# Tuning a nanobody against a globin domain

The target was a globin domain-containing protein, a member of a largely helical fold family. The site combined acidic side chains with a hydrophobic patch, spread across helices and their connecting loops.

Target sequence: MNDYTIQLVKESFDLVEPMAPQAAALFHEHLSQMHPTLQSLLEGHADVQGEKLLQAVGETIRQLWEPGTLEPVVHGLGQRHAGLFGLRDEDYDAVGGALLKTLEQGLGPAFDDETRAAWVDVYAAMTGALKQVAADHAAR

Starting nanobody: QVQLQESGGGLVQAGGSLRLSCAASGSISSIYVVTWYRQAPGKQREWVATMHSSGRKTYASSVEGRFTLSRDNAKNTVYLQMNSLKPEDTAVYYCNLIQAFQQYWGQGTQVTVSS

Backbone model:
Amino acid sequence: MNDYTIQLVKESFDLVEPMAPQAAALFHEHLSQMHPTLQSLLEGHADVQGEKLLQAVGETIRQLWEPGTLEPVVHGLGQRHAGLFGLRDEDYDAVGGALLKTLEQGLGPAFDDETRAAWVDVYAAMTGALKQVAADHAAR
Amino acid sequence: QVQLQESGGGLVQAGGSLRLSCAASGSISSIYVVTWYRQAPGKQREWVATMHSSGRKTYASSVEGRFTLSRDNAKNTVYLQMNSLKPEDTAVYYCNLIQAFQQYWGQGTQVTVSS
């Protein structure tokens, strides 16, 4: 993943961060439409998981703007979160879909094709690392 | 909150030039995005160009090479320099500003290109 991809994600996230509660509400709305069982799970016992996920994404993005930090940052995110959610591979796809719809709706023309592709790349790297951490723990 | 005022529209002959301005006032963040749209009578609103917060500029293929964005940060104003104008560029041009997950629209400025 190159520095330009990270820069596009940071550029667009700076537009989201001042209104994180509104972004989280929209995220939950989209996730509820796409995968209502998963949305209920994230809100239930592990309260406000949507907002905490956005916070974790934001913290990860801020750390990623430093060169060469992606893998350690994503690995640390995986350690903190993968065991708590018990998420399957398809669950990560649903979360990613809801995130992208949230950004598309909230950012309008600021979420151009290049910025969307950058978010897809960053999210795929994040979920790939989370899945690897989960697989390593399951292998015992 | 945020108010946008477009200006610089008018009547021009084909091949001519105009410069549109989108001036923002009110509570303006240091991080915002300005987009120009246009709408001709009986047509859907069409994306024209975007000035991203980083200064990155993107253009619709129909205007690339003819239209140029610029920004004056001290005035919170984004300009659209329109050269080599064609009759099909005739439309009302609207400016859109995005900051803090919210969108704002101007009232529009008429551009008419005569053949």
């Amino acid at each position: 993943m190159n520095d330009y991809t990270i820069q596009l994600v940071k550029e667009s996230f700076d537009l989201v961060e001042p209104m994180a509660p509104q972004a989280a509400a929209l995220f939950h709305e989209h996730l509820s439409q796409m995968h209502p069982t998963l949305q209920s799970l994230l809100e239930g016992h592990a309260d406000v998981q949507g907002e905490k996920l956005l916070q974790a994404v934001g913290e990860t993005i801020r750390q990623l703007w430093e060169p060469g930090t992606l893998e350690p940052v994503v690995h640390g995110l995986g350690q903190r979160h993968a065991g708590l959610f018990g998420l399957r591979d398809e669950d990560y796809d649903a979360v990613g879909g809801a995130l992208l719809k949230t950004l598309e709706q909230g950012l309008g023309p600021a979420f151009d094709d290049e910025t969307r592709a950058a978010w897809v790349d960053v999210y795929a790297a994040m979920t790939g690392a989370l899945k690897q951490v989960a697989a390593d723990h399951a292998a015992r | 909150q945020v108010q946008l005022q477009e200006s610089g529209g008018g009547l021009v002959q084909a091949g001519g030039s105009l410069r549109l301005s989108c001036a923002a006032s009110g509570s303006i963040s240091s991080i915002y995005v300005v987009t120009w749209y246009r709408q001709a009578p009986g047509k859907q609103r069409e994306w024209v160009a975007t000035m991203h917060s980083s200064g990155r500029k993107t253009y619709a293929s129909s205007v690339e090479g003819r239209f140029t964005l610029s920004r004056d940060n001290a005035k919170n104003t984004v300009y659209l320099q329109m050269n080599s104008l064609k009759p099909e560029d005739t439309a009302v041009y609207y400016c859109n500003l995005i900051q803090a997950f919210q969108q704002y629209w101007g009232q529009g400025t008429q551009v008419t290109v005569s053949s």

Every structure and binding change here came from a computational prediction rather than an experiment. Residues are numbered sequentially along each chain, not by an antibody scheme.

The starting nanobody used all three binding loops. In CDR1, Ile31, Val33 and Thr35 lay against target Asp14, Leu15 and Pro109, respectively. In CDR2, His52, Ser54 and Arg56 faced the acidic patch, while Phe101 in CDR3 met the hydrophobic one. Each candidate was made from, and compared with, the best nanobody so far, called the reference.

## 1. Thr35Tyr/His52Ala/Gln103Tyr

The predicted interaction between the target and the Thr35Tyr/His52Ala/Gln103Tyr variant suffered badly. Alanine could not keep His52's hydrogen bond to target Asp112, and a tyrosine at 35 may have crowded target Pro109. No reliable pose emerged to test either explanation.

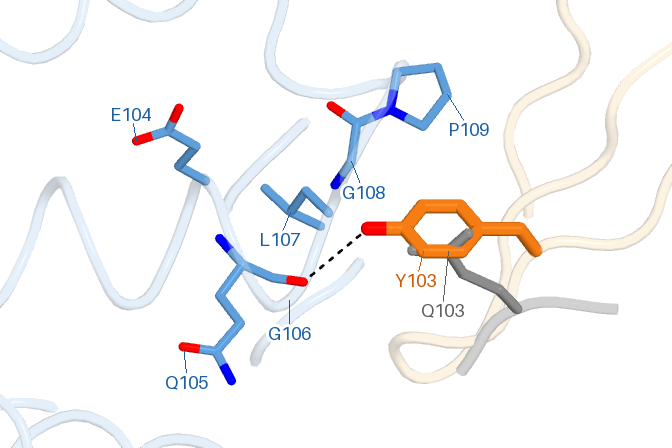
Gln103Tyr beside target residues Glu104 to Pro109, with the old side chain gray, the new one orange and the target blue. Only one of the repeated predictions is pictured each time, with dashes for its possible hydrogen bonds; the text counts only contacts that most of the models share.

## 2. Thr35Gln/Ser54Asp/Asn96Thr

The computed binding call for Thr35Gln/Ser54Asp/Asn96Thr was a large loss. Ser54 had hydrogen-bonded to target Glu11, so aspartate plausibly set one negative charge against another, although the new geometry was uncertain.

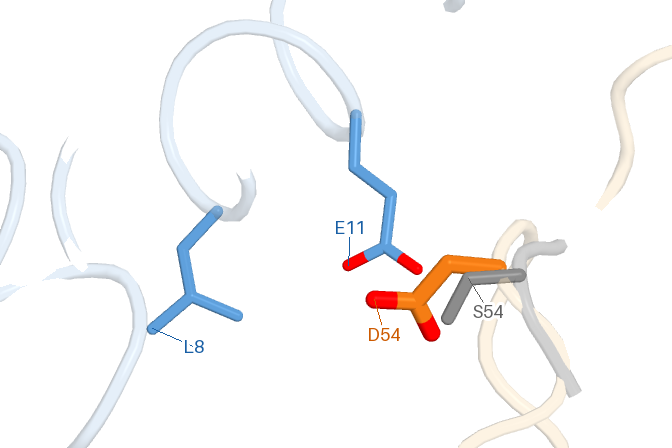
Ser54Asp, overlaid on the reference pose, near target Leu8 and Glu11.

## 3. Tyr32Ser/His52Asp/Asn96Thr

Predicted binding under Tyr32Ser/His52Asp/Asn96Thr was impaired. Tyr32 and Asn96 had only grazed the target, whereas His52 had contacted its Glu11 and Asp112. Adding an acid there was the likeliest problem, but the complex could not be placed confidently.

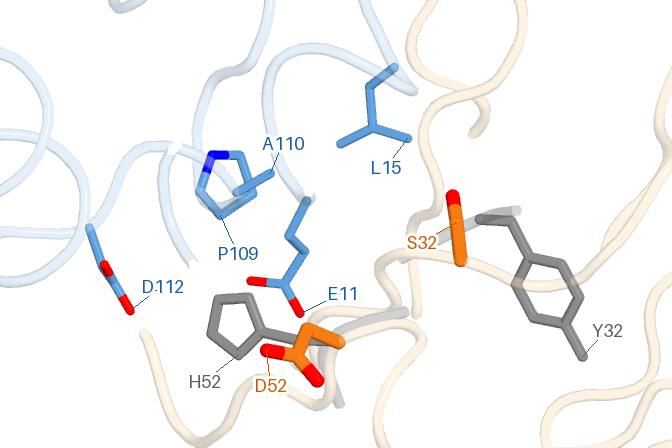
His52Asp and Tyr32Ser, overlaid on the reference pose, near target Glu11, Leu15 and Asp112.

## 4. Thr50Trp/His52Asp/Ala100Tyr

The modelled interaction with the Thr50Trp/His52Asp/Ala100Tyr variant suffered heavily. Aspartate again replaced the histidine facing the acidic patch, and large rings replaced small residues that had brushed target Pro109 and Met19. Without a dependable pose, repulsion and crowding both remained possible.

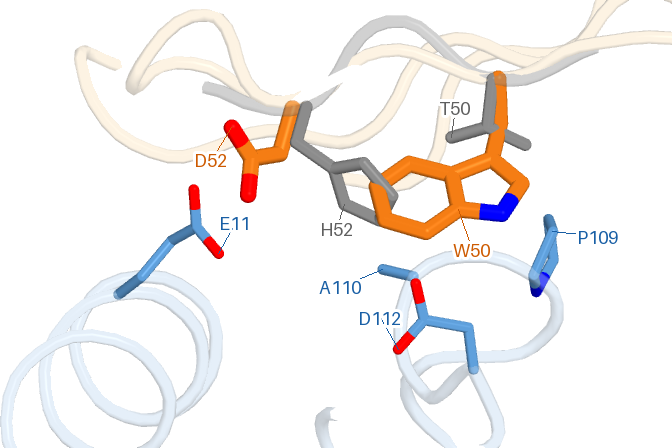
His52Asp and Thr50Trp, overlaid on the reference pose, near target Glu11, Pro109 and Asp112.

## 5. Tyr32Val/Thr35Ile/Thr50Leu

For Tyr32Val/Thr35Ile/Thr50Leu, the prediction was a loss of binding. Both threonines had sat near target Pro109, a seemingly reasonable partner for hydrophobic replacements. The old contacts did not explain the result, and the new ones were unresolved.

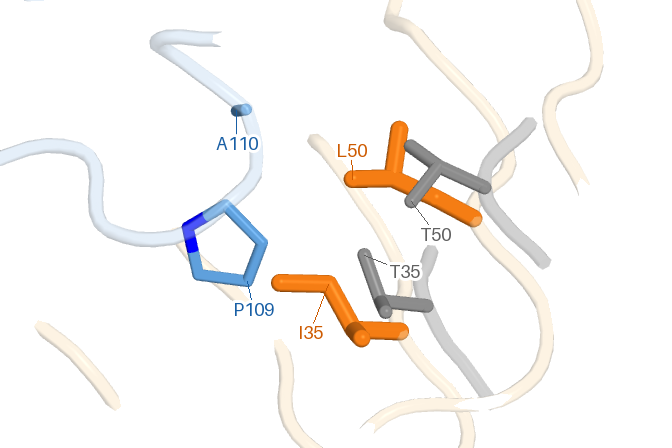
Thr50Leu and Thr35Ile beside target Pro109 and Ala110.

## 6. Tyr32Phe/Ser53Pro/Arg56Phe

Expected binding under Tyr32Phe/Ser53Pro/Arg56Phe was severely impaired, with no trustworthy pose. Arg56 had formed salt bridges with target Glu11, Asp112 and Glu114, hydrogen-bonded to Thr115, and rested against Tyr4 and Leu8. Phenylalanine offered nonpolar surface but none of that polar chemistry, which probably contributed.

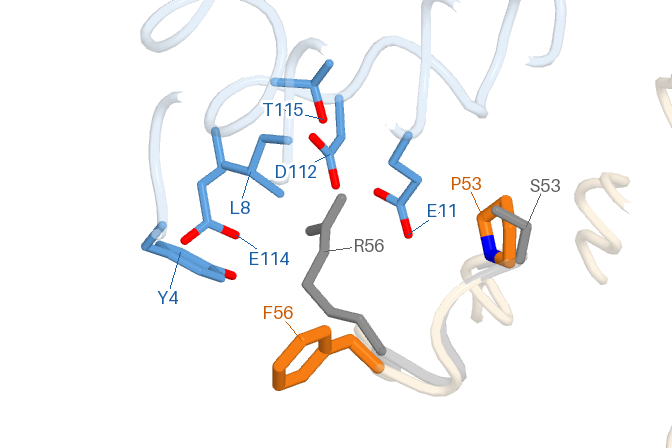
Arg56Phe and Ser53Pro, overlaid on the reference pose, near target Glu11, Asp112 and Glu114.

## 7. Ser54Glu/Arg56Asn/Asn96Tyr

The predicted interaction with the Ser54Glu/Arg56Asn/Asn96Tyr variant suffered greatly. CDR2 lost the positive charge that had paired with target Glu11 and gained a negative one nearby. That suggested an electrostatic mismatch, though the binder's placement was unclear.

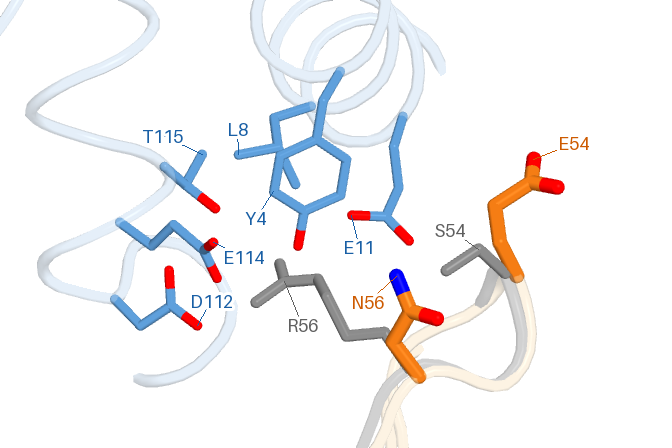
Arg56Asn and Ser54Glu, overlaid on the reference pose, near target Glu11, Asp112 and Glu114.

## 8. Ile31Pro/Ile98Ser/Gln103Glu

The computed binding call for Ile31Pro/Ile98Ser/Gln103Glu was a large gain, and this candidate became the reference. Pro31 kept the contact with target Asp14 and added Leu15. The smaller Ser98 only skimmed target Pro109, where isoleucine had packed, and Glu103 made no consistent contact.

CDR3 also settled differently. Ala100 now leaned on target Met19, while Phe101 reached target Gln22 and traded its backbone hydrogen bond with target Leu15 for one with Gly106. Elsewhere, binder Val33 and Tyr37 lost their packing against target Ala110 and Pro109, respectively. Proline may have stiffened CDR1 while serine gave CDR3 room to shift, but no single mutation could be credited.

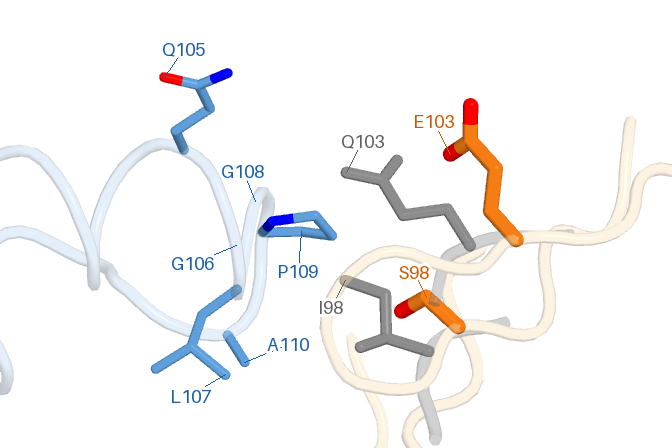
Ile98Ser and Gln103Glu beside target residues Gln105 to Ala110.

## 9. Ser53Leu/Arg56Asp/Thr58Lys

Modelled binding under Ser53Leu/Arg56Asp/Thr58Lys was sharply impaired, and the pose was uncertain. Aspartate reversed the charge facing the target's acidic cluster. A lysine at 58, where threonine had brushed target Asp112, apparently could not compensate.

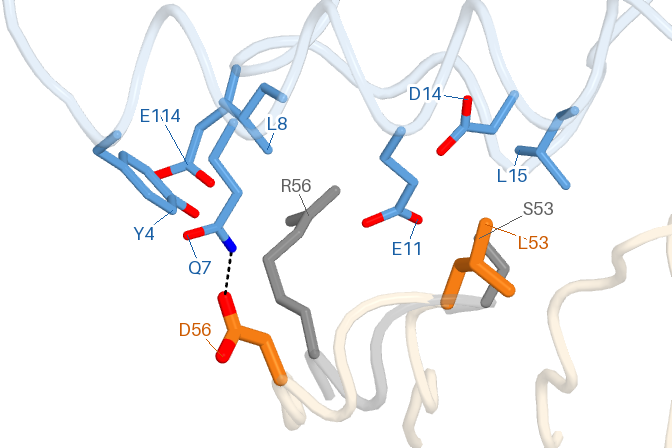
Arg56Asp and Ser53Leu near target Glu11, Leu15 and Glu114.

## 10. Pro31Val/Arg56His/Gln99Tyr

The computed interaction with the Pro31Val/Arg56His/Gln99Tyr variant suffered badly, leaving no reliable structure. Histidine, shorter than arginine and mostly neutral, was unlikely to sustain the salt bridges. Replacing the proline that lay against target Asp14 and Leu15 may have added to the cost.

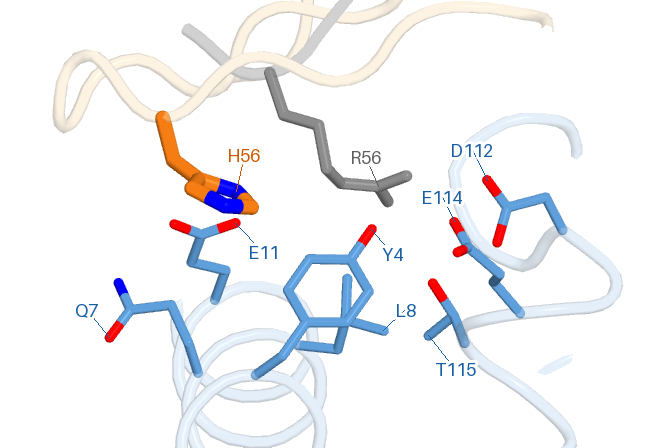
Arg56His near target Glu11, Asp112 and Glu114.

## 11. Tyr32Ile/Ser54Phe/Arg56Ser

For Tyr32Ile/Ser54Phe/Arg56Ser, the prediction was a large loss of binding. Serine lacked Arg56's reach and charge, and phenylalanine put bulk where a small residue had met target Glu11. Either could have mattered, as the new contacts were undetermined.

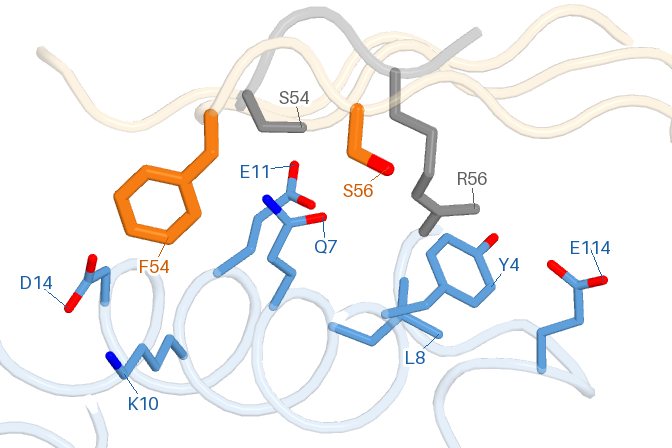
Arg56Ser and Ser54Phe near target Leu8, Glu11 and Glu114.

## 12. Pro31Lys/Val34Thr/Glu103Gln

Predicted binding under Pro31Lys/Val34Thr/Glu103Gln was strongly impaired. Of the replaced residues, only Pro31 had made steady contact, with target Asp14 and Leu15. A flexible lysine may have fitted there less well despite its complementary charge, but with no clear pose, indirect effects of the other mutations remained possible.

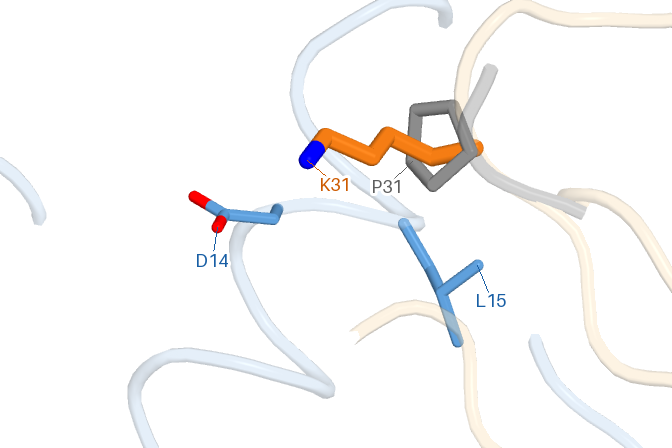
Pro31Lys beside target Asp14 and Leu15.

## 13. Arg56Ile/Thr58Ile/Gln99Tyr

The modelled interaction with the Arg56Ile/Thr58Ile/Gln99Tyr variant suffered severely, and no convincing arrangement emerged. Thr58 and Gln99 had been marginal contacts, so suspicion fell on trading Arg56's salt bridges for a hydrocarbon side chain.

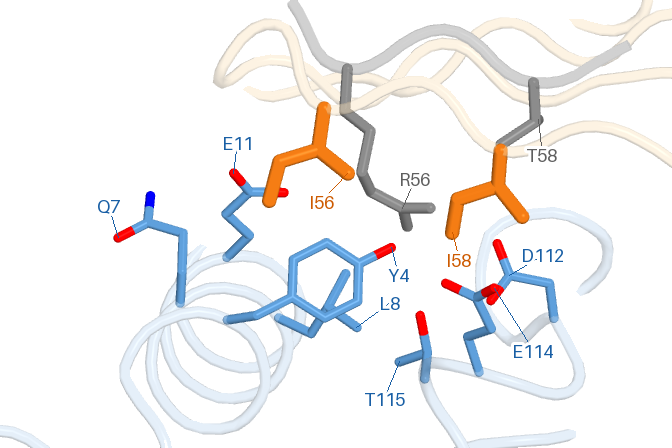
Arg56Ile and Thr58Ile near target Glu11, Asp112 and Glu114.

## 14. Thr35Ile/Ser53Asn/Ser54Ala

The computed binding call for Thr35Ile/Ser53Asn/Ser54Ala was a gain, making it the new reference. Where Ser53 had made only glancing contact, the longer Asn53 hydrogen-bonded to the backbone of target Glu11 and packed against Leu15. Ala54 gave up serine's hydrogen bond to target Glu11 but still nestled against it.

Ile35 stayed on target Pro109, and binder Val33 regained target Ala110. Asparagine's reach was an appealing explanation, though it was not tested alone. Thr35Ile had also appeared in candidate 5, so the same mutation could be part of a predicted gain or loss depending on its company.

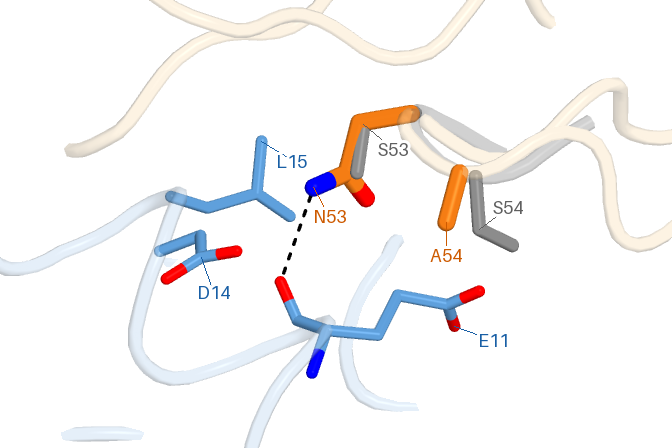
Ser53Asn and Ser54Ala beside target Glu11, Asp14 and Leu15.

## 15. Tyr32Phe/Val33Ala/Asn53Gly

Expected binding under Tyr32Phe/Val33Ala/Asn53Gly was greatly impaired. Val33 had packed against target Leu15 and Ala110, but alanine merely grazed Leu15. Gly53 lost both the hydrogen bond to target Glu11 and the packing on Leu15, while Phe32 stayed peripheral.

Binder His52 picked up target Ala110, and binder Arg56 lost target Tyr4. Shrinking two side chains around the same target leucine probably left that area underpacked.

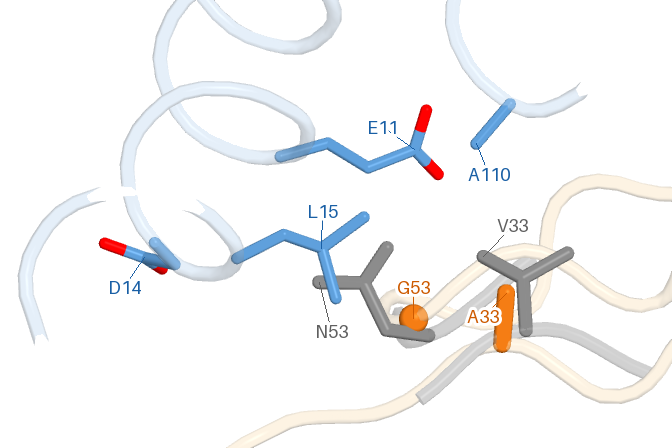
Asn53Gly and Val33Ala near target Glu11, Leu15 and Ala110.

## 16. Tyr32Trp/Thr58Leu/Ala100Ser

The predicted interaction with the Tyr32Trp/Thr58Leu/Ala100Ser variant suffered heavily. Polar serine may have suited target Met19 less well than alanine had. The other positions had made little contact and the new pose was unreliable, so the size of the loss went unexplained.

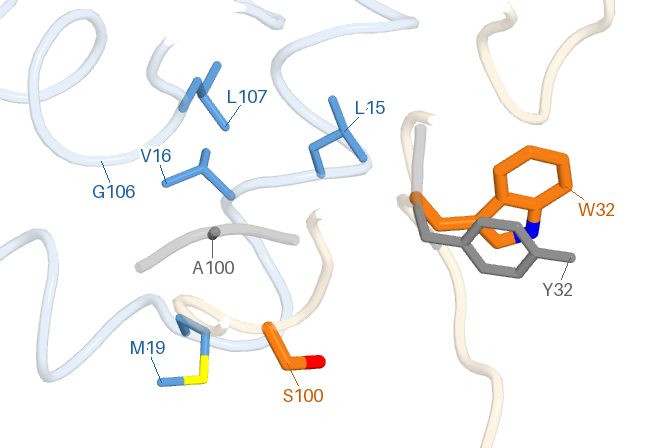
Ala100Ser and Tyr32Trp, overlaid on the reference pose, near target Leu15 and Met19.

## 17. Pro31Phe/Ser98Ala/Phe101Thr

For Pro31Phe/Ser98Ala/Phe101Thr, the prediction was a large loss of binding, without a settled pose. Phe101 had sat among target Met19, Gln22, Ala23, Leu26 and Gly106, a surface threonine was probably too small to cover. Replacing compact Pro31 with a bulky aromatic could also have hurt.

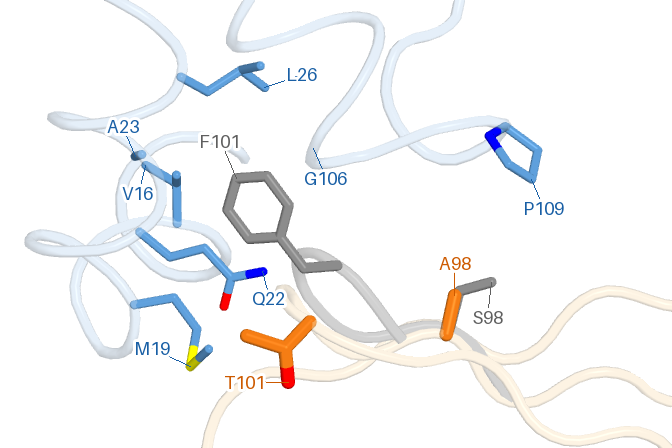
Phe101Thr and Ser98Ala, overlaid on the reference pose, near target Met19, Leu26 and Pro109.

## 18. Ile35Leu/Asn53Asp/Ala100Ile

Modelled binding under Ile35Leu/Asn53Asp/Ala100Ile was severely impaired. Aspartate lacked the amide that let Asn53 donate a hydrogen bond to the backbone of target Glu11, and it brought negative charge to an acidic surface. Isoleucine at 100 may also have crowded target Met19, though the structure was too uncertain to tell.

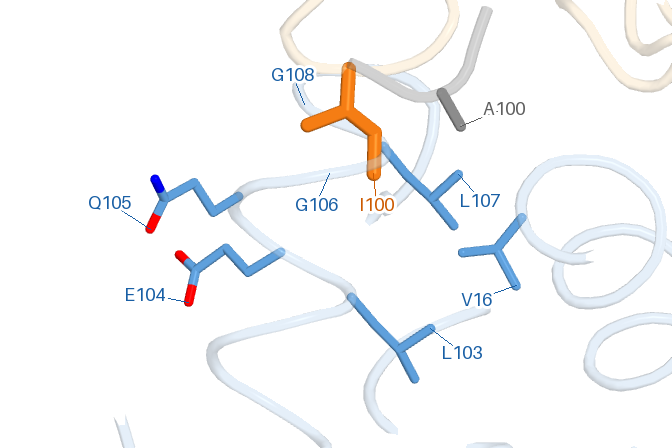
Ala100Ile, overlaid on the reference pose, near target Val16, Gly106 and Leu107.

## The best design and what this target wants

Candidate 14 was the best overall, carrying Ile31Pro/Thr35Ile/Ser53Asn/Ser54Ala/Ile98Ser/Gln103Glu. Its predicted binding was far better than the starting nanobody's, with moderate confidence in the modelled interface.

Final nanobody: QVQLQESGGGLVQAGGSLRLSCAASGSISSPYVVIWYRQAPGKQREWVATMHNAGRKTYASSVEGRFTLSRDNAKNTVYLQMNSLKPEDTAVYYCNLSQAFQEYWGQGTQVTVSS

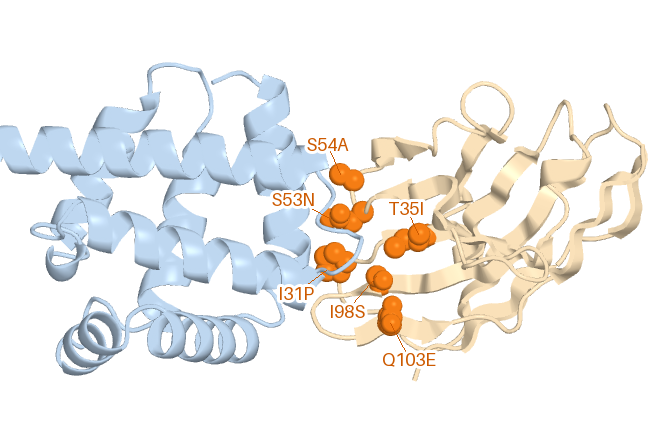
The final complex, with the target pale blue, the binder pale orange and the side chains that differ from the start as orange spheres.

At the acidic patch, the predictions favored a long, positive side chain at binder position 56, where arginine bridged target Glu11, Asp112 and Glu114. Beside it, they favored His52 for its hydrogen bond to target Asp112, a neutral hydrogen-bond donor such as asparagine at 53, and a small, uncharged residue at 54.

On the nonpolar surfaces, they favored a close fit: binder Pro31 and Val33 around target Leu15, a small Ala100 against target Met19, and an aromatic Phe101 across the hydrophobic patch. At binder position 35, both threonine and isoleucine packed against target Pro109.

The predictions argued against replacing Arg56 or His52, adding acids to CDR2, shrinking Val33 or Phe101, and enlarging Ala100. Because mutations always came in groups, these preferences remained inferences, and the best supported was to keep Arg56: every candidate that replaced it was predicted to bind far worse.